The starting design is a nanobody of 122 residues, set against a glycosyltransferase domain-containing protein from Burkholderiales.

Target sequence: MPGDGTWLHKQASNSDLSPRRNARRHKILSQDYTDTQYSIWVDSNVALRVPAAVLVDEYLHSSDIAVFSHSSRSCTYEEAKRCMELEIDSSDLMSGQMEKYRADSFPENYGLAETTVVVRRNSARVSGFNARWWAEVCQHSVRDQLSFMYVVRSTNLAVHFIRPTKYLNSHFSITNRPAGRERISLI

Starting nanobody: QVQLVESGGGLVQAGASLRLSCAASGSFDDNDVNIMGWYRQAPGKQRELVAAILIGTGTTNYADSVKGRFTISRDRAKNMVYLQMNSLKPEDTAVYYCNFLRATLLENTFSWGQGTQVTVSS

Modelled complex:
């Protein structure tokens, strides 16, 4: 059985996708890369301070997926505005995506995830969610946080929001990307 | 770059209290994640977190060794963070550093104070 706490490692060399989209494929389509009951994704600037099984036991319970709640915003539309201000992705793509979401009556202040850590049950239900999430990333911004809650709502996925934020959570340490300076463990 | 100035350290007997202060130069951008906190380093040991506070929400976190004895608080108008240290023990002896973490979508940056000595005698 693949290890408890196995998280996705790169196999990015076999894709025609851009590097950003190829990394997002490995992140989002977890069922294509693991056969385990659970999977955990962590961004490269995140380290676990506890075994992966602890995260599953503490965060999933009856939920399908666990992610952090965003530390400062709760609105997908406000996140997109900030991303456009910082030129994180194409403003045209993000604007079009937000226009689609408004046309679909996706609410303001519906909640906003940080997907730097994604703990998932590898179920058929989650596989369906992952496929829809990947479709949004392919059609719109590569910034997968912009589509996450939209897809959660449209699929009625059961989401647990991890508390406290990754910056104050004793289970994780965060480094500066990409030059990594000092891992911050806030306990 | 944010500059940090600590004050309030000193020599006290076990059981006493001290209050550390940290002044941050500059303003907090509500669009970013802003965390201030206190770390300490005793001789021969690694620097460890003592307490931290998320400026925007007031969410706090404490090391187990200080929980119930130390309280971190903020004054957003003055860009100040305080550490009230009660029931001090000799094992609390260390240099205490103020820290400021700013997390943006682009990068995380860290600023450190110069440190203030706290010595707790038995």
């Amino acid at each position: 059985m693949p290890g408890d706490g196995t998280w996705l490692h790169k196999q990015a060399s076999n894709s025609d996708l851009s590097p950003r989209r190829n990394a997002r494929r490995h992140k989002i389509l977890s069922q294509d890369y693991t056969d385990t009951q659970y999977s955990i994704w962590v961004d490269s600037n995140v380290a676990l301070r506890v075994p992966a099984a602890v995260l599953v036991d503490e965060y999933l319970h009856s939920s399908d997926i666990a992610v952090f709640s965003h530390s400062s915003r709760s609105c997908t539309y406000e996140e997109a505005k900030r991303c456009m201000e910082l030129e994180i992705d194409s403003s045209d793509l993000m604007s079009g995506q937000m226009e689609k979401y408004r046309a679909d009556s996706f609410p303001e202040n519906y909640g906003l995830a940080e997907t730097t850590v994604v703990v998932r049950r590898n179920s058929a239900r989650v596989s369906g969610f992952n496929a829809r999430w990947w479709a949004e990333v392919c059609q719109h911004s590569v910034r997968d946080q912009l589509s996450f809650m939209y897809v959660v709502r449209s699929t009625n996925l059961a989401v647990h929001f991890i508390r406290p934020t990754k910056y104050l959570n004793s289970h994780f340490s965060i480094t500066n990307r990409p030059a990594g300076r000092e891992r911050i463990s806030l306990i | 770059q944010v500059q940090l100035v600590e004050s309030g350290g000193g020599l006290v007997q076990a059981g006493a209290s001290l209050r550390l202060s940290c002044a941050a130069s500059g303003s907090f951008d509500d669009n970013d994640v802003n965390i201030m906190g206190w770390y300490r380093q005793a001789p021969g040991k690694q620097r460890e977190l003592v307490a931290a506070i998320l400026i925007g929400t007031g969410t706090t976190n404490y090391a187990d060794s200080v929980k119930g004895r130390f309280t971190i608080s903020r004054d957003r108008a003055k860009n100040m963070v305080y550490l009230q240290m009660n029931s001090l023990k000799p094992e609390d002896t260390a240099v205490y550093y103020c820290n400021f973490l700013r997390a943006t979508l682009l990068e995380n940056t860290f600023s450190w104070g110069q440190g203030t000595q706290v010595t707790v005698s038995s």

Numbering runs sequentially along each chain, not by an antibody scheme. Every structure and outcome here is predicted by computation, and no binding has been measured.

In the binder's CDR1 loop, Asp29 and Asp32 form salt bridges with target Arg82, while Val33 and Ile35 rest against target Tyr167. In CDR2, Thr59 and Asn61 meet target Leu168. From CDR3, Leu105 reaches a largely hydrophobic patch around target Leu86 and Ile88. Each design below adds binder mutations to the baseline, meaning the best design so far.

## Design 1

The mutations are asparagine 31 to aspartate, leucine 105 to isoleucine and asparagine 108 to valine. Binder Asn31 touches target Arg73 and Arg82, Leu105 lies on the hydrophobic patch, and Asn108 only grazes the target. The variant is predicted to perform on par with the baseline, which stays.

Binder Val108 gains contact with target Tyr167, Asn176 and Ile184, and Ile105 keeps to the patch, but Asp31 and Ile105 both leave target Arg82. Gains and losses may cancel.

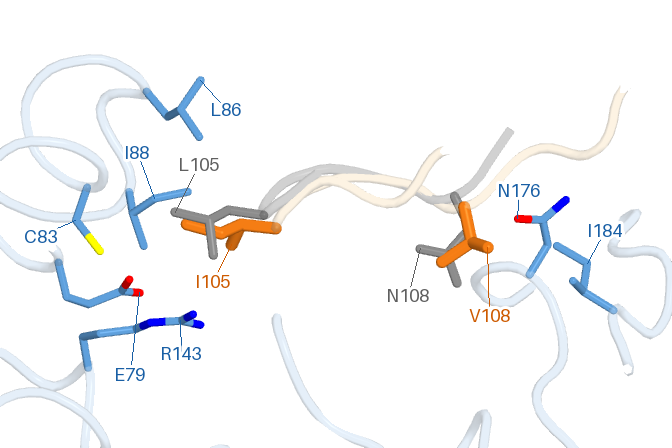
Binder leucine 105 to isoleucine and asparagine 108 to valine near target Ile88 and Asn176, with old side chains gray, new ones orange and target residues blue. These views use one predicted model apiece and draw its polar contacts as dashes; the text follows the consensus of the predictions, so the two can differ.

## Design 2

Threonine 59 to serine shortens a contact with target Leu168, and asparagine 108 to arginine enlarges a lightly engaged residue. The predicted verdict for binding is no change, so neither is kept.

Binder Ser59 now hardly reaches Leu168, and Arg108 sits near the like charge of target Lys166. Apparently neither costs much.

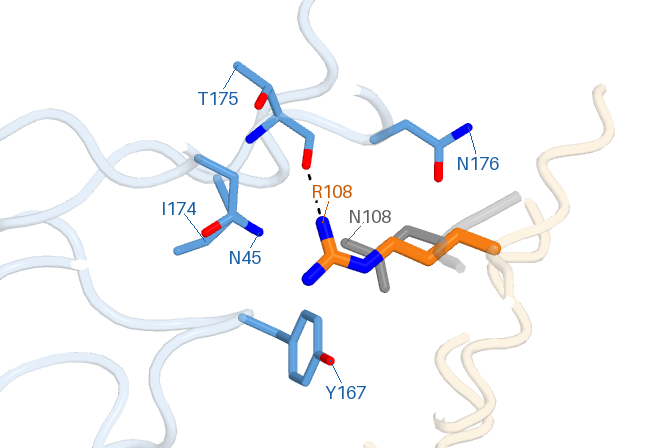
Binder asparagine 108 to arginine, with target Tyr167, Ile174 and Asn176.

## Design 3

Leucine 54 to valine and leucine 101 to arginine alter residues that only brush the target, the first at Ser71 and Leu168, the second at Tyr167. Together they leave the modelled hold looser, and are dropped.

No reliable placement of the binder emerges, so there are no contacts to explain the loss. A charge at binder position 101 may be poorly accommodated.

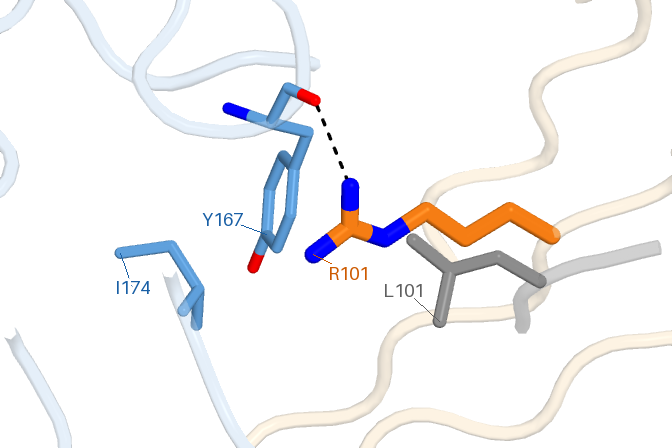
Binder leucine 101 to arginine, with target Tyr167 and Ile174.

## Design 4

This design combines aspartate 29 to leucine, asparagine 108 to arginine and phenylalanine 110 to tyrosine. Binder Asp29 pairs with target Arg82, Asn108 is marginal, and Phe110 rests on target Asn176 and Ile184. The computed interaction is preserved, and the baseline stays.

Binder Leu29 has no lasting contact and Tyr110 very little. However, Arg108 lies along target Tyr167 and Ile174, and binder Asp32 gains a salt bridge to target Arg73, which may compensate.

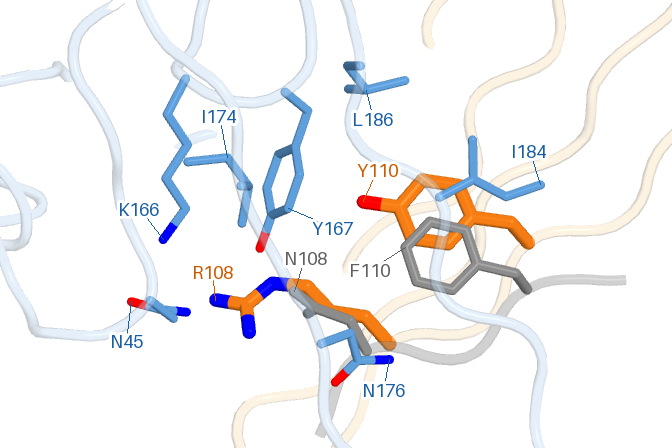
Binder asparagine 108 to arginine and phenylalanine 110 to tyrosine, with target Lys166, Tyr167 and Ile174.

## Design 5

Valine 33 to threonine and isoleucine 35 to valine change two neighbors of target Tyr167, which also touch target Ser71 and Leu168, respectively. Predicted performance matches the baseline, and neither is adopted.

Binder Thr33 hydrogen-bonds to Ser71, while Val35 loses Leu168. Both still meet Tyr167, probably because they keep the branched shape of the originals.

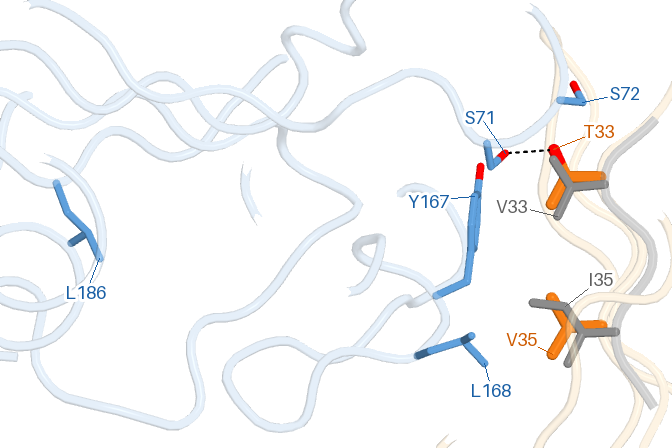
Binder valine 33 to threonine and isoleucine 35 to valine, with target Ser71, Tyr167 and Leu168.

## Design 6

Isoleucine 35 to tyrosine puts a ring where the binder meets target Tyr167 and Leu168. Glutamate 107 to glycine removes a side chain with no consistent contact. The prediction is impaired binding, so the baseline stands.

The model cannot settle on a pose. The tyrosine may be too bulky, or the glycine may make CDR3 too flexible.

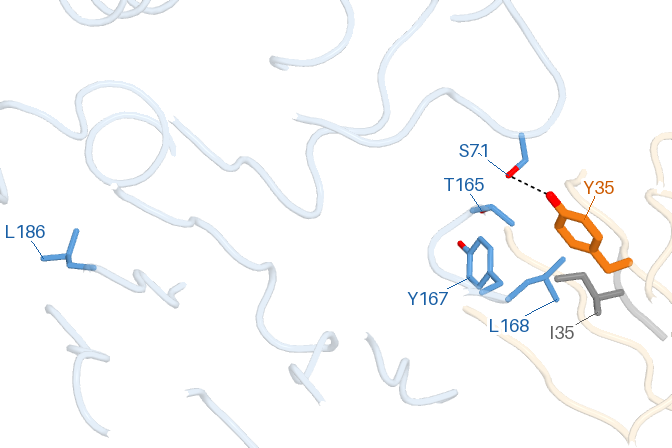
Binder isoleucine 35 to tyrosine, with target Tyr167 and Leu168.

## Design 7

Leucine 105 to isoleucine, on the hydrophobic patch, now comes with asparagine 108 to glycine, at the edge of target Asn176. The pair loosens the predicted hold and is discarded.

The binder's position becomes uncertain. Since its Ile105 is tolerated in design 1, suspicion falls on the glycine, which offers no side chain and frees the backbone.

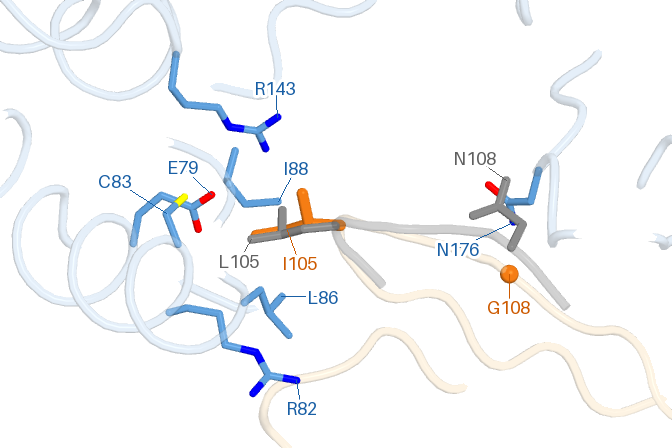
Binder leucine 105 to isoleucine and asparagine 108 to glycine, with target Leu86, Ile88 and Asn176.

## Design 8

The mutations are leucine 101 to isoleucine and leucine 105 to phenylalanine. Binder Leu101 skims target Tyr167, and Leu105 touches target Arg82, Cys83, Leu86 and Ile88. The modelled interaction is strengthened, and this becomes the baseline.

Binder Ile101 now sits firmly against Tyr167, and Phe105 lies on target Ile88 and Arg143. The pose shifts, bringing binder Ala52, Leu54 and Thr57 onto target Leu168, Ser71 and Ser72, respectively. The gain may owe as much to this reseating as to either side chain.

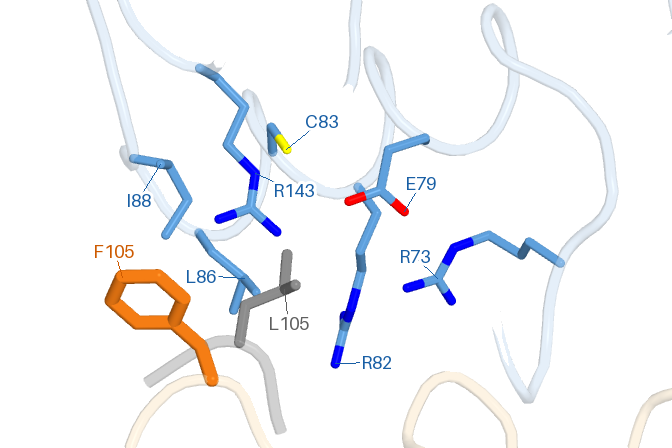
Binder leucine 105 to phenylalanine, with target Leu86, Ile88 and Arg143.

## Design 9

Aspartate 32 to glutamate lengthens a salt-bridge partner of target Arg82, and phenylalanine 105 to lysine replaces the ring on target Ile88 and Arg143. The variant is predicted to perform far worse, and is rejected.

No dependable pose is found. A lysine would plausibly suit neither hydrophobic Ile88 nor positive Arg143, although the glutamate may contribute.

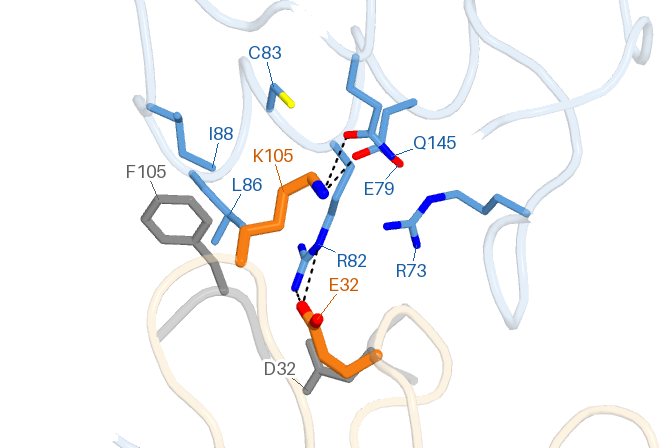
Binder phenylalanine 105 to lysine and aspartate 32 to glutamate, with target Arg82 and Ile88.

## Design 10

Phenylalanine 105 to aspartate puts the opposite charge in the same place, while glutamate 107 to glutamine neutralizes a residue just touching target Asn176. The computed verdict is severe impairment, and neither is kept.

Again the pose is unresolved. Read with design 9, this suggests that binder position 105 needs nonpolar surface, even with a target arginine nearby.

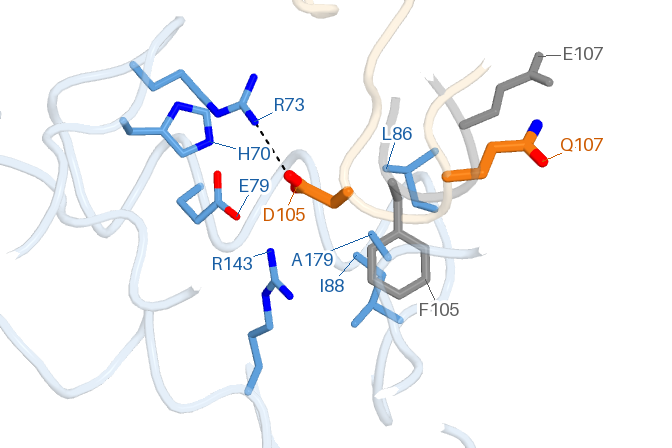
Binder phenylalanine 105 to aspartate and glutamate 107 to glutamine, with target Ile88 and Arg143.

## Design 11

This design makes leucine 54 to histidine, threonine 57 to asparagine and phenylalanine 110 to arginine. Binder Leu54 and Thr57 rest on target Ser71 and Ser72, and Phe110 has by now no stable contact. The predicted hold is tighter, and all three are carried forward.

Binder His54 and Asn57 hydrogen-bond to the backbone of Ser71, with His54 also bonding to Ser72. Binder Arg110 bonds to the backbone of target Tyr167. Exposed loop backbone seems to reward hydrogen-bond donors, though no one mutation can take the credit.

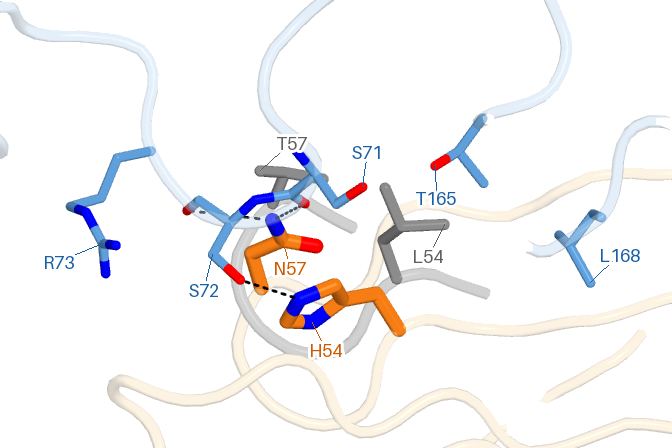
Binder leucine 54 to histidine and threonine 57 to asparagine, with target Ser71 and Ser72.

## Design 12

Valine 33 to proline changes the residue against target Ser71 and Tyr167, and phenylalanine 105 to leucine restores the original residue at target Ile88. The modelled interaction is greatly weakened, so the baseline stays.

Binder Leu105 recovers its old contacts, but Pro33 touches only target Ser72. Losing Tyr167 there, or distorting CDR1, may be the cause, and the loss of the phenylalanine could add to it.

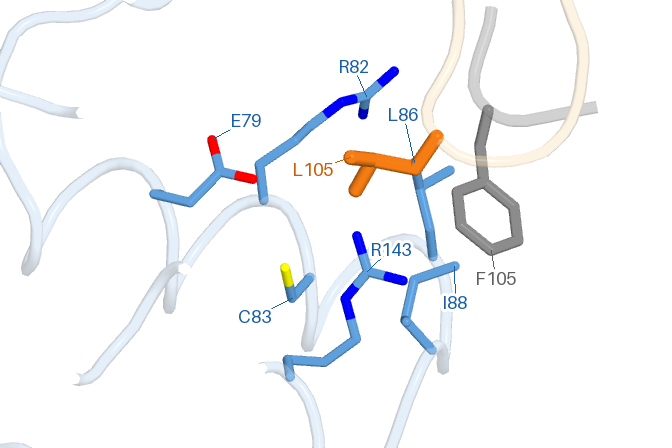
Binder phenylalanine 105 to leucine, with target Arg82, Cys83, Leu86 and Ile88.

## Design 13

The mutations are isoleucine 35 to glutamate, alanine 103 to methionine and asparagine 108 to tyrosine. Binder Ile35 and Ala103 flank target Tyr167, and Asn108 makes a backbone hydrogen bond with target Asn176. Predicted performance falls far below the baseline, and none is kept.

The model gives no trustworthy pose. A buried charge and two larger side chains around Tyr167 are all plausible causes.

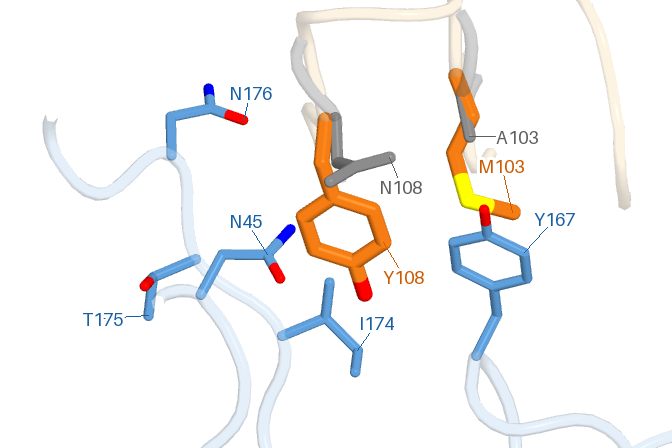
Binder asparagine 108 to tyrosine and alanine 103 to methionine, overlaid on the earlier pose near target Tyr167 and Asn176.

## Design 14

Asparagine 31 to tyrosine and aspartate 32 to tyrosine replace small polar contacts with target Arg73 and Arg82. Isoleucine 101 to valine trims a contact with target Tyr167. Binding is expected to be badly impaired, and the baseline stands.

With no convincing pose, the cause stays open. Two rings may crowd the arginines, or the valine may fall short of Tyr167.

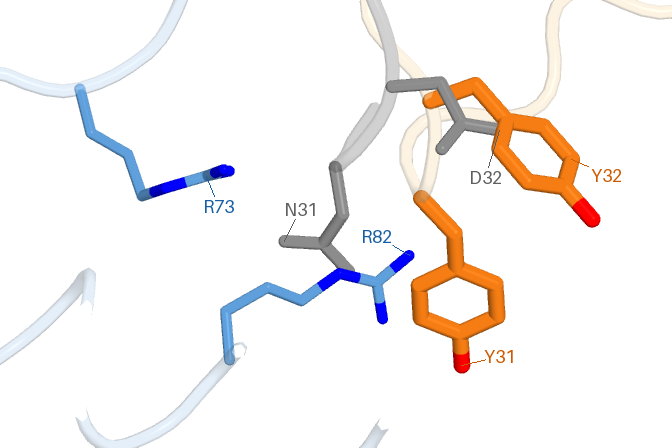
Binder asparagine 31 to tyrosine and aspartate 32 to tyrosine, overlaid on the earlier pose near target Arg73 and Arg82.

## Design 15

Threonine 59 to arginine lengthens a residue that no longer holds any contact. Asparagine 108 to valine changes the one with a backbone bond to target Asn176. The pair tightens the computed hold and joins the baseline.

Binder Arg59 hydrogen-bonds to the backbone of target His70, Ser71 and Arg73, a good use of its long reach and multiple donors. Binder Val108 keeps the Asn176 bond and adds contact with target Tyr167, while Phe105 and Leu106 gain backbone bonds to target Arg177. The salt bridges from binder Asp29 and Asp32 disappear, so they seem dispensable in this pose.

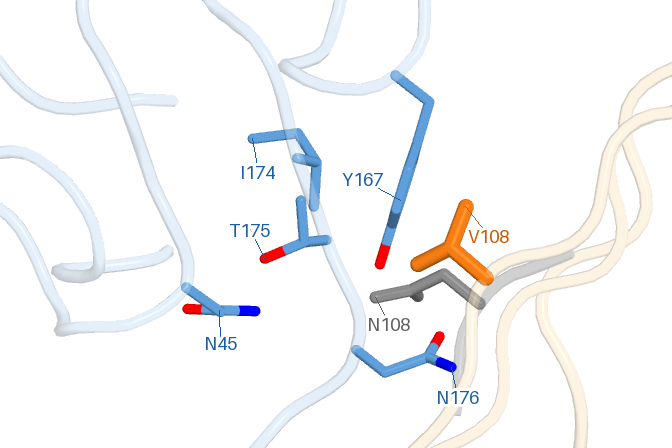
Binder asparagine 108 to valine, with target Tyr167 and Asn176.

## Design 16

Leucine 106 to asparagine alters the residue lying along target Arg177, and arginine 110 to leucine replaces the donor to the backbone of target Tyr167. The predicted interaction is much weaker, and both are dropped.

The new residues make only glancing contact. Leucine's side chain cannot donate a hydrogen bond, and binder Asn106 loses the backbone pairing with Arg177, perhaps because leucine's bulk helps seat the loop.

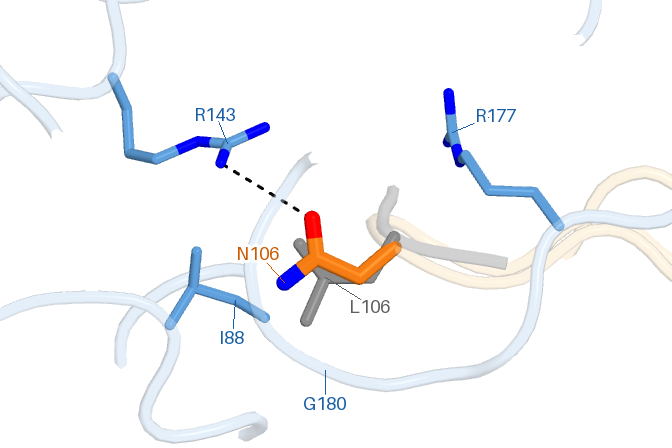
Binder leucine 106 to asparagine, with the old binder overlaid on the new pose near target Arg177.

## Design 17

Valine 33 to methionine enlarges the contact with target Ser71 and Tyr167, while arginine 110 to phenylalanine exchanges the hydrogen-bond donor for the original ring. The variant is modelled as far worse than the baseline, which remains.

Binder Met33 keeps both neighbors, but Phe110 scarcely reaches the target and binder Ile35 loses Tyr167. As in design 16, the missing arginine is a likely factor, though methionine may also displace Ile35.

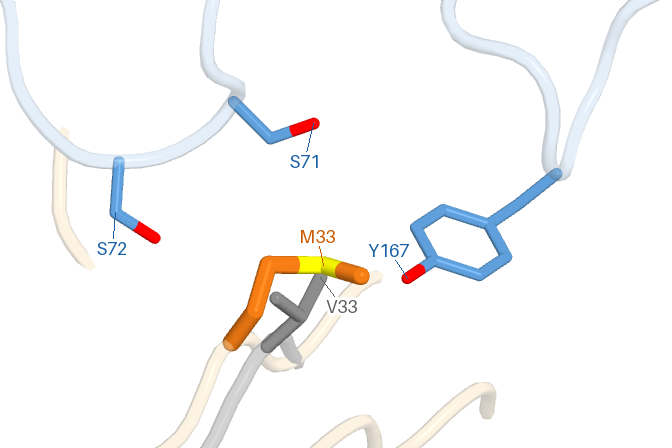
Binder valine 33 to methionine, with target Ser71, Ser72 and Tyr167.

## Design 18

Valine 33 to serine and isoleucine 101 to leucine both change residues against target Tyr167. The predicted verdict is a large impairment, so neither is kept.

Binder Leu101 still meets Tyr167, but Ser33 only brushes target Ser72, and binder His54 loses its hydrogen bond to that serine. Given that threonine is tolerated at position 33 in design 5, the missing branch may matter more than the added polarity.

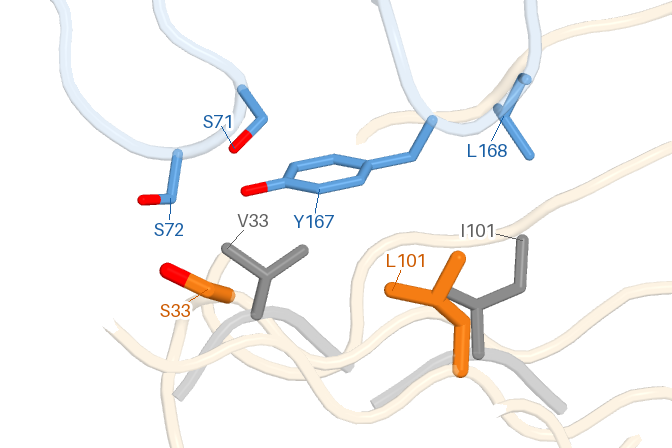
Binder valine 33 to serine and isoleucine 101 to leucine, with target Ser71, Ser72 and Tyr167.

## The final design

The best overall is design 15, which includes the mutations of designs 8 and 11. It carries His54, Asn57, Arg59, Ile101, Phe105, Val108 and Arg110. It is predicted to bind far better than the start, with a confidently modelled interface.

Final nanobody: QVQLVESGGGLVQAGASLRLSCAASGSFDDNDVNIMGWYRQAPGKQRELVAAIHIGNGRTNYADSVKGRFTISRDRAKNMVYLQMNSLKPEDTAVYYCNFIRATFLEVTRSWGQGTQVTVSS

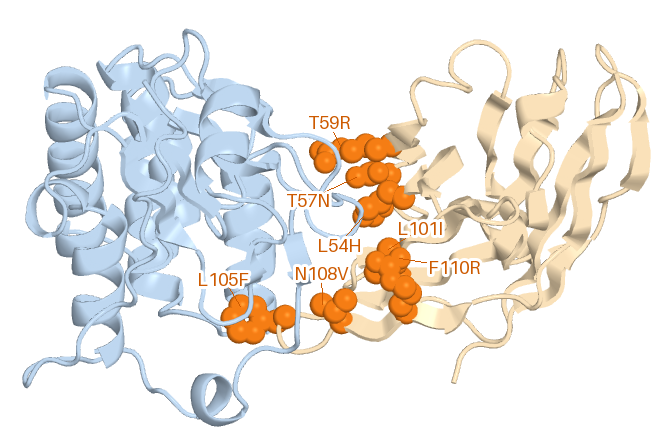
The final complex, with the target pale blue, the binder pale orange and side chains that differ from the start as orange spheres.

## What the target wants

The predictions favor a snug hydrophobic surround for target Tyr167 and Leu168, supplied by binder Val33, Ile35, Leu49, Ala52, Ile101, Ala103 and Val108. Compact, often branched side chains suit it.

Around that core they favor hydrogen-bond donors: binder His54, Asn57 and Arg59 for the target loop from His70 to Arg73, and Arg110 for the backbone of target Tyr167. Binder Phe105, Leu106 and Val108 add backbone bonds to target Asn176 and Arg177, and nonpolar side chains fare best at these positions. At target Arg82, small polar binder Asn31 appears sufficient without salt bridges.

The predictions argue against charge at binder positions 35, 101 and 105, added bulk at 31 to 33, 35 and 103, proline or serine at 33, glycine at 107 or 108, and giving up Leu106 or Arg110. Because the mutations always come in groups, each of these preferences is an inference.